Q: The target is a DUF192 domain-containing protein: MKHAHLIHRGERRGVKVEVANTPFERMRGLLGRAGLDTDRALWLEACNAVHTFGMRFPIDVVFIDRRGCVLSVHYNVARARMLVCWRARSTLEMRAHAAQAWCIEVGDMLEWSASS

The starting nanobody, numbered sequentially, is: DVQLVESGGGLVQPGGSLRLSCAASGRTISNFLMGWFRQAPGKEREFVVAIQPDGTTTDAVSLEGRFTISRDNAKNTVYLQINSLRPEDTAVYYCASREGRGFFRGRVEALFDYWGQGTLVTVSS

Modelled complex:
């Protein structure tokens, strides 16, 4: 996966992002992981749907439109759920409560910047 | 192969209700993910709701719970109940399916293998 940093409201945050941009990377997601630190996230490109089946920990889900605008934020998503946001072009998965901790809100602009 | 035929579309007034049917043939659908999509004139086809083989449902977060999917495996049929109809619900409604569960991260429309021909719902004052 590509490694990047989260850009939030035009500013680089201390959130490290893994970018999943192939069908296999998206399908794998966070499966098999014991957890995810609050300063790490998974950015799924070409993604308007996610699920939590087989997950070992709860997550926050952020749906993002093609311009990078946050469409919805779903906190502490229960296991065995599927979420769909039709307008989304990307989805960010974070540890449960991390979206709140980083103050990610509907209407915010999110991007990622590749690590060098 | 699975063939899907939608029915029950028609003209309805705002605030009304309508139940669409999707009759499946070729295979029994008890182990299928079943879903409904719609396409308004001039717009992209959009996800409405889906039901897993175990009965778990997922609807699009923007649709306010007005759309309910159910299945009747004995009749090899799924239904879409549409309540509190609005003019923006005017669209061709498509039934879609795939064998097995639909655990997916990506574009939800890519999950479905079989599609019906659609049934038109028109909501007018």
């Amino acid at each position: 996966m590509k490694h990047a940093h989260l850009i939030h409201r035009g500013e680089r945050r201390g959130v490290k992002v893994e970018v999943a941009n192939t069908p296999f990377e998206r399908m794998r997601g966070l499966l098999g992981r014991a957890g995810l630190d609050t300063d790490r996230a998974l950015w799924l490109e070409a993604c308007n749907a996610v699920h939590t089946f087989g997950m070992r920990f709860p997550i926050d889900v952020v749906f993002i439109d093609r311009r990078g605008c946050v469409l919805s934020v779903h906190y502490n998503v229960a296991r065995a759920r599927m979420l769909v946001c039709w307008r989304a072009r990307s989805t960010l998965e974070m540890r449960a409560h991390a979206a709140q901790a980083w103050c990610i809100e509907v209407g915010d602009m999110l991007e990622w910047s590749a690590s060098s | 192969d699975v063939q899907l035929v939608e029915s029950g579309g028609g003209l309805v007034q705002p605030g009304g209700s309508l139940r669409l049917s999707c009759a499946a043939s070729g295979r029994t659908i008890s182990n299928f993910l079943m879903g409904w999509f719609r396409q308004a004139p001039g717009k992209e086809r959009e996800f409405v709701v889906a039901i897993q083989p175990d009965g778990t449902t997922t609807d699009a977060v923007s649709l306010e719970g007005r759309f309910t999917i159910s299945r009747d495996n004995a009749k090899n049929t799924v239904y879409l109940q549409i309540n509190s109809l609005r003019p923006e619900d005017t669209a061709v409604y498509y039934c879609a399916s795939r064998e097995g569960r639909g655990f997916f991260r990506g574009r939800v429309e890519a999950l479905f293998d079989y599609w019906g021909q659609g049934t038109l719902v028109t909501v007018s004052s």

A: All structures and binding effects here are computed estimates that experiments would have to confirm.

Q: Should I expect R107->S in the binder to leave binding intact, or change it?

A: The prediction is a change for the worse. In the binder's CDR3 loop, R107 rests against target A46 and N48 and hydrogen-bonds to the backbone of A88, although it lies near the like-charged R89. Serine gives no reliable pose, perhaps because it is too short to reach this patch.

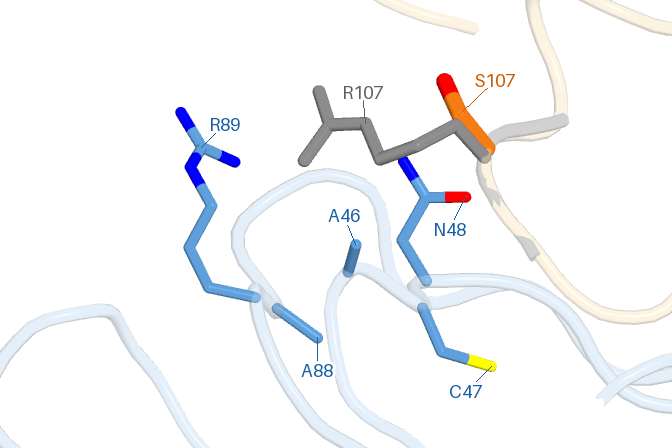
Binder R107->S near target A46, N48, A88 and R89, with the old side chain gray, the new one orange and target residues blue. These views use one predicted model apiece and draw its polar contacts as dashes; the discussion ignores those that don't recur across predictions.

Q: Does T58->K cost us anything in binding?

A: Yes, predicted binding drops. T58 in CDR2 lies against target M82, and with lysine the binder cannot be placed confidently. A long, charged side chain may fit poorly beside that nonpolar methionine.

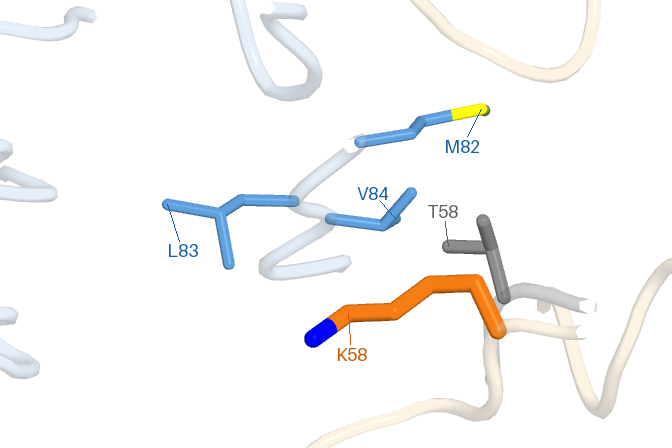
Binder T58->K with target M82, L83 and V84.

Q: How's binding affected by T58->N together with R107->Y?

A: Hardly at all, as modelled. N58 keeps the contact with target M82 and adds a hydrogen bond to its backbone. Y107 lies along target A46, C47, N48 and R89, shedding both the charge conflict and the A88 bond. Elsewhere, binder R105 loses target G29, and binder V108 loses target W86. Gains and losses may cancel, and neither mutation is kept.

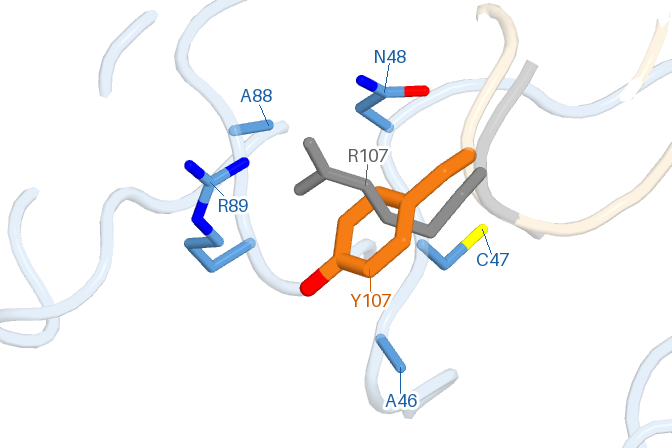
Binder R107->Y with target A46, C47, N48 and R89.

Q: How would R105->K change the interaction?

A: It likely wouldn't change predicted binding. R105 in CDR3 reaches among target R26, G29, L44, V50 and H51, hydrogen-bonds to M27 and H51, and forms a salt bridge with E93. Lysine gives up those hydrogen bonds and some packing, but bonds to target R26 through its backbone and keeps the salt bridge. That suggests the charge pair matters more than arginine's extra bonds.

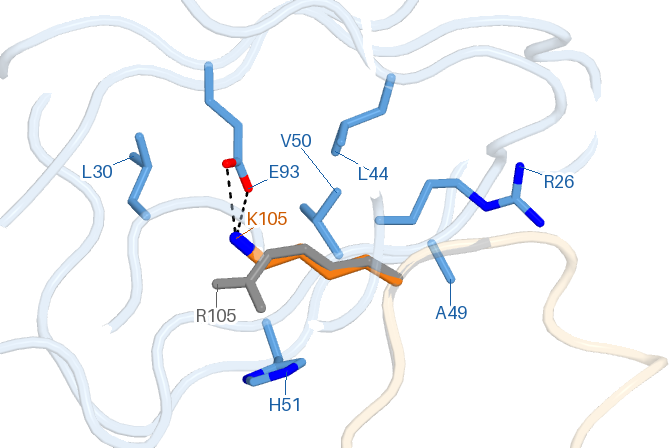
Binder R105->K among target R26, V50, H51 and E93.

Q: Does the R107->E variant still hold onto the target as well as before?

A: Yes, about as well, by prediction. Glutamate removes the likely repulsion from target R89 but forms no salt bridge with it, and retains only the A46 contact. A positive charge seems dispensable here.

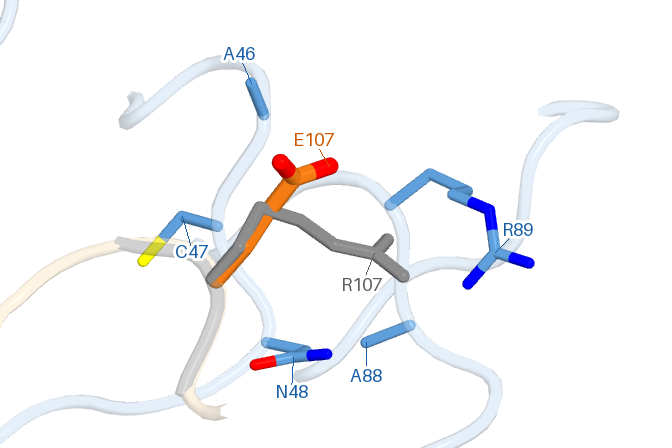
Binder R107->E near target A46, N48 and R89.

Q: Does the R105->Y variant lose affinity?

A: Yes, predicted affinity falls sharply, and no dependable pose emerges. Tyrosine cannot replace the salt bridge to target E93, and its rigid ring may not fit where flexible arginine and lysine do. The starting sequence remains the best design so far.

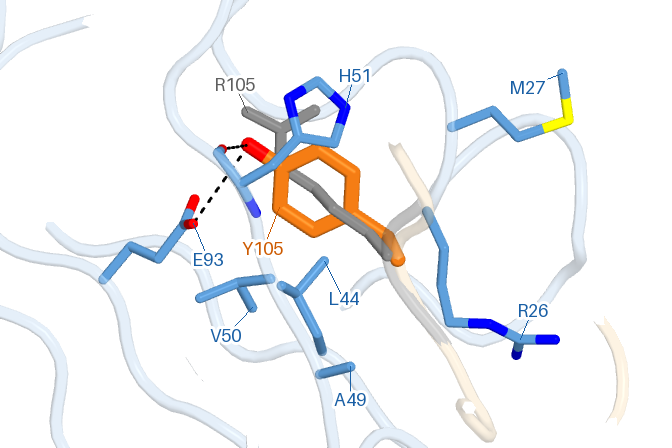
Binder R105->Y among target R26, L44, H51 and E93.

Q: Should I expect F103->Y with A110->N to leave binding intact, or change it?

A: Expect a change for the better in modelled binding. Both sit in CDR3. Y103 meets target H51 and F53 just as phenylalanine does, while position 110 has no lasting target contact before or after. The contacts don't explain the gain, and neither mutation can be credited alone. Both carry forward.

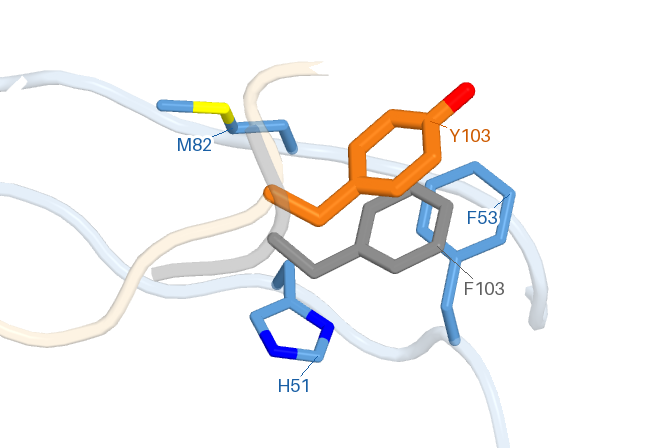
Binder F103->Y beside target H51 and F53.

Q: On that background, does R107->K cost us anything?

A: No, it gains predicted binding and becomes the best design so far. Lysine touches only target A46, dropping arginine's contacts with N48 and A88 and its closeness to R89. The pose also shifts: binder L33 meets target M82, binder T58 bonds to the M82 backbone, and binder Y103 reaches target M27. Meanwhile, framework V61 leaves target H74, V84 and C85. Since glutamate also relieves the charge conflict without a gain, the new seating may be what helps.

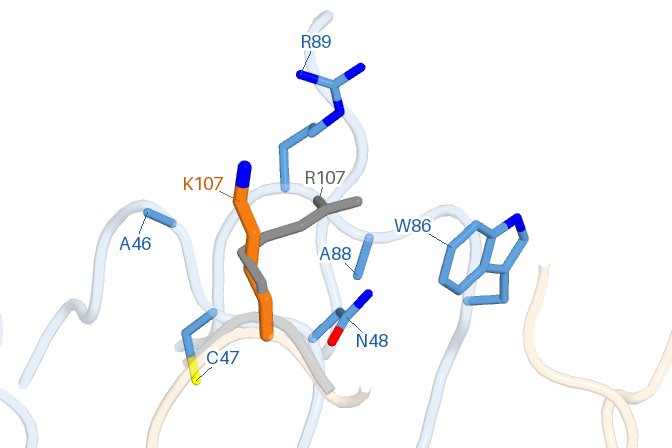
Binder R107->K near target A46, N48, A88 and R89.

Q: How's binding affected by L33->K plus G102->I?

A: Negatively, the predictions say. In CDR1, K33 still touches target M82. In CDR3, G102 only grazes target H51 and F53, whereas I102 makes a backbone hydrogen bond to H51. The contacts show no obvious loss. A charge beside methionine or a stiffer loop could be responsible, but this design cannot separate them.

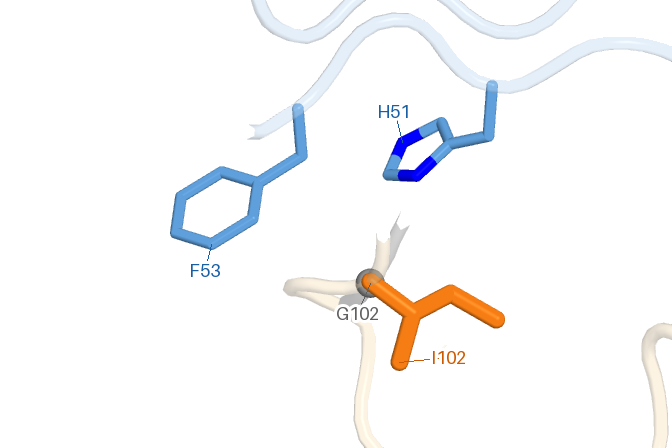
Binder G102->I beside target H51 and F53.

Q: How would G102->H with R105->K change the interaction?

A: It is predicted to weaken it greatly. H102 finds no stable partner. K105 keeps the salt bridge to target E93 and gains a backbone bond to R26, but loses L44 and the bond to H51's backbone. Binder L33, T58 and Y103 lose their packing with target M82, V84 and M27 respectively, while T58 settles against M82 and binder V61 returns to target H74 and C85. Lysine alone is tolerated in the starting design, but the pose has since shifted, so either mutation could contribute.

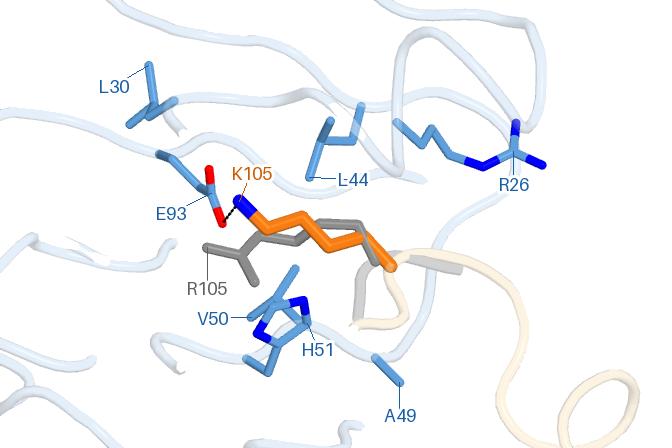
Binder R105->K among target R26, L44, H51 and E93.

Q: Does the variant with Y103->F and G106->L still hold on as well?

A: No, it is expected to hold on far less well, and it has no trustworthy pose. In the best design so far, Y103 nestles against target M27, L31, F53 and M55 and hydrogen-bonds to the L30 backbone, which phenylalanine's side chain cannot do. Binder G106 pairs backbone to backbone with target N48 and A49, a close approach that leucine could obstruct. Either change might do the damage.

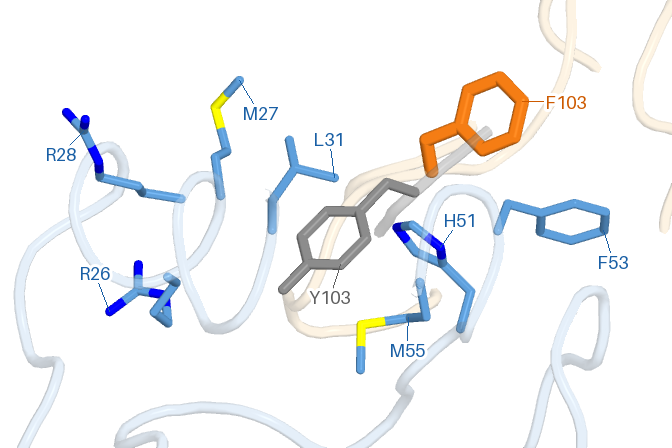
Binder Y103->F among target M27, L31, F53 and M55.

Q: Does the V108->S variant lose affinity?

A: Yes, a great deal of computed affinity is lost. V108 in CDR3 sits against target A49, V84 and W86, with its backbone bonded to N48. Serine yields no convincing pose, probably because a small polar group covers this hydrophobic patch poorly.

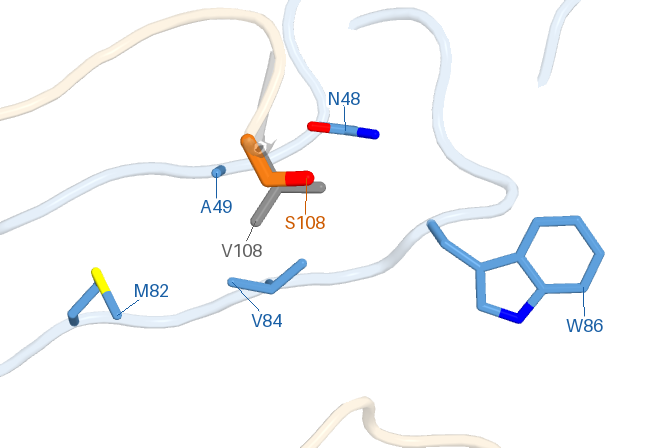
Binder V108->S with target N48, A49, V84 and W86.

Q: Should I expect R101->K with G106->S to leave binding intact, or change it?

A: Predicted binding changes much for the worse, leaving the pose uncertain. In CDR3, R101 leans on target H51 and F53, and G106 makes the backbone bonds to target N48 and A49. Both designs that replace G106 fare badly, hinting that there is little room for a side chain, though each carries a second mutation.

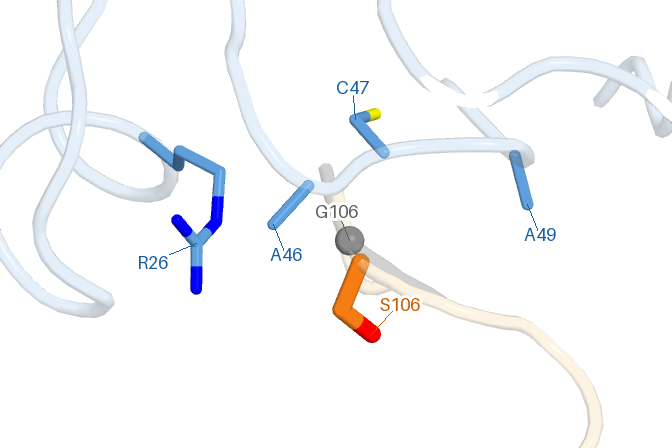
Binder G106->S near target R26, A46, C47 and A49.

Q: Does Q52->E cost us anything in binding?

A: No, modelled binding improves, and the mutation is kept. This CDR2 position hydrogen-bonds to target H51 as either glutamine or glutamate. A carboxylate may be the stronger partner, especially if the histidine carries some positive charge. The gain comes despite framework F47 losing contact with target W86.

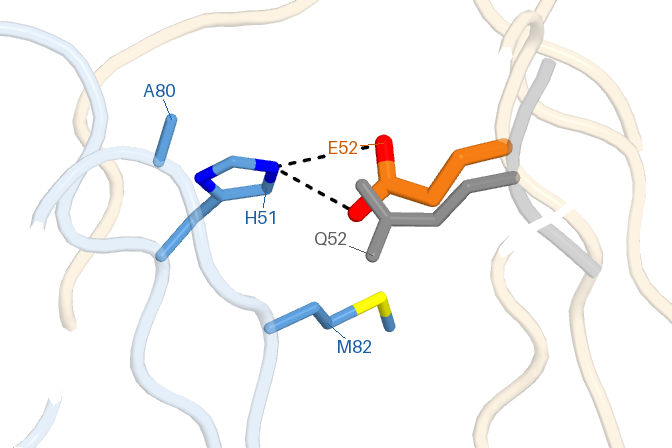
Binder Q52->E with target H51, A80 and M82.

Q: How's binding affected by Y103->V plus V108->Y?

A: Very negatively, by prediction. V103 pairs its backbone with target F53 and touches G54 and M55, but gives up M27, L31 and the bond to L30. Y108 keeps its bond to target N48 and its contact with V84, trading A49 for W86. Binder T58 and R105 lose their bonds to the backbones of target M82 and H51, though R105 gains one to target R26. Shrinking one hydrophobic side chain while enlarging another may unseat the loop.

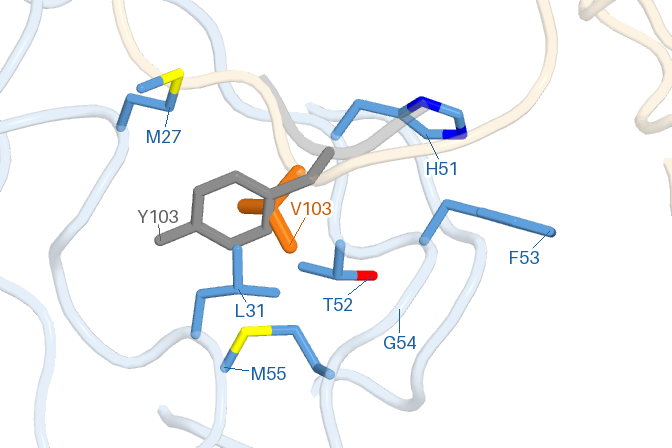
Binder Y103->V among target M27, L31, F53, G54 and M55.

Q: Which design comes out best overall?

A: The one carrying Q52->E, F103->Y, R107->K and A110->N. It is predicted to bind far better than the start, with moderate confidence in its interface: DVQLVESGGGLVQPGGSLRLSCAASGRTISNFLMGWFRQAPGKEREFVVAIEPDGTTTDAVSLEGRFTISRDNAKNTVYLQINSLRPEDTAVYYCASREGRGYFRGKVENLFDYWGQGTLVTVSS

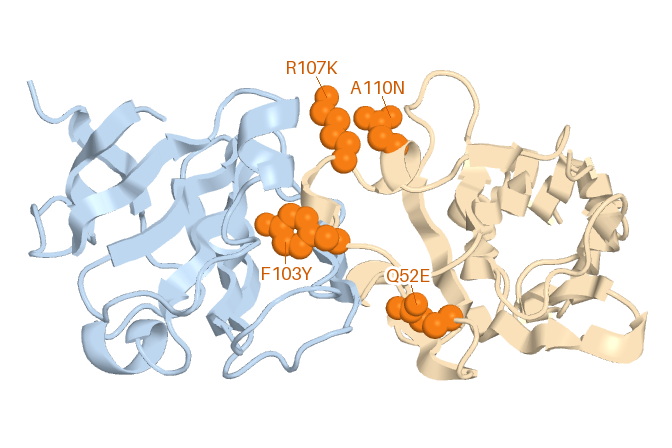
The final complex, with the target pale blue, the binder pale orange and side chains that differ from the start as orange spheres.

Q: What does this target want from a binder?

A: The predictions favor a CDR3 whose backbone pairs with the target's, binder F104 with H51 and binder G106 with N48 and A49. Around that pairing, they favor a flexible positive side chain at 105 for target E93, with arginine the safer choice, tyrosine at 103 for target M27, L31 and M55, and compact, nonpolar valine at 108 for target A49 and V84. Position 107 accepts several longer side chains that reach target A46, with lysine giving a gain. Outside CDR3, glutamate at 52 suits target H51, while binder L33, F47, A50 and T58 gather around target M82.

They argue against serine at 107 or 108, tyrosine at 105 and lysine at 58. Replacing binder G102 or G106, or putting lysine at 33, also looks risky, though that evidence comes only from paired mutations.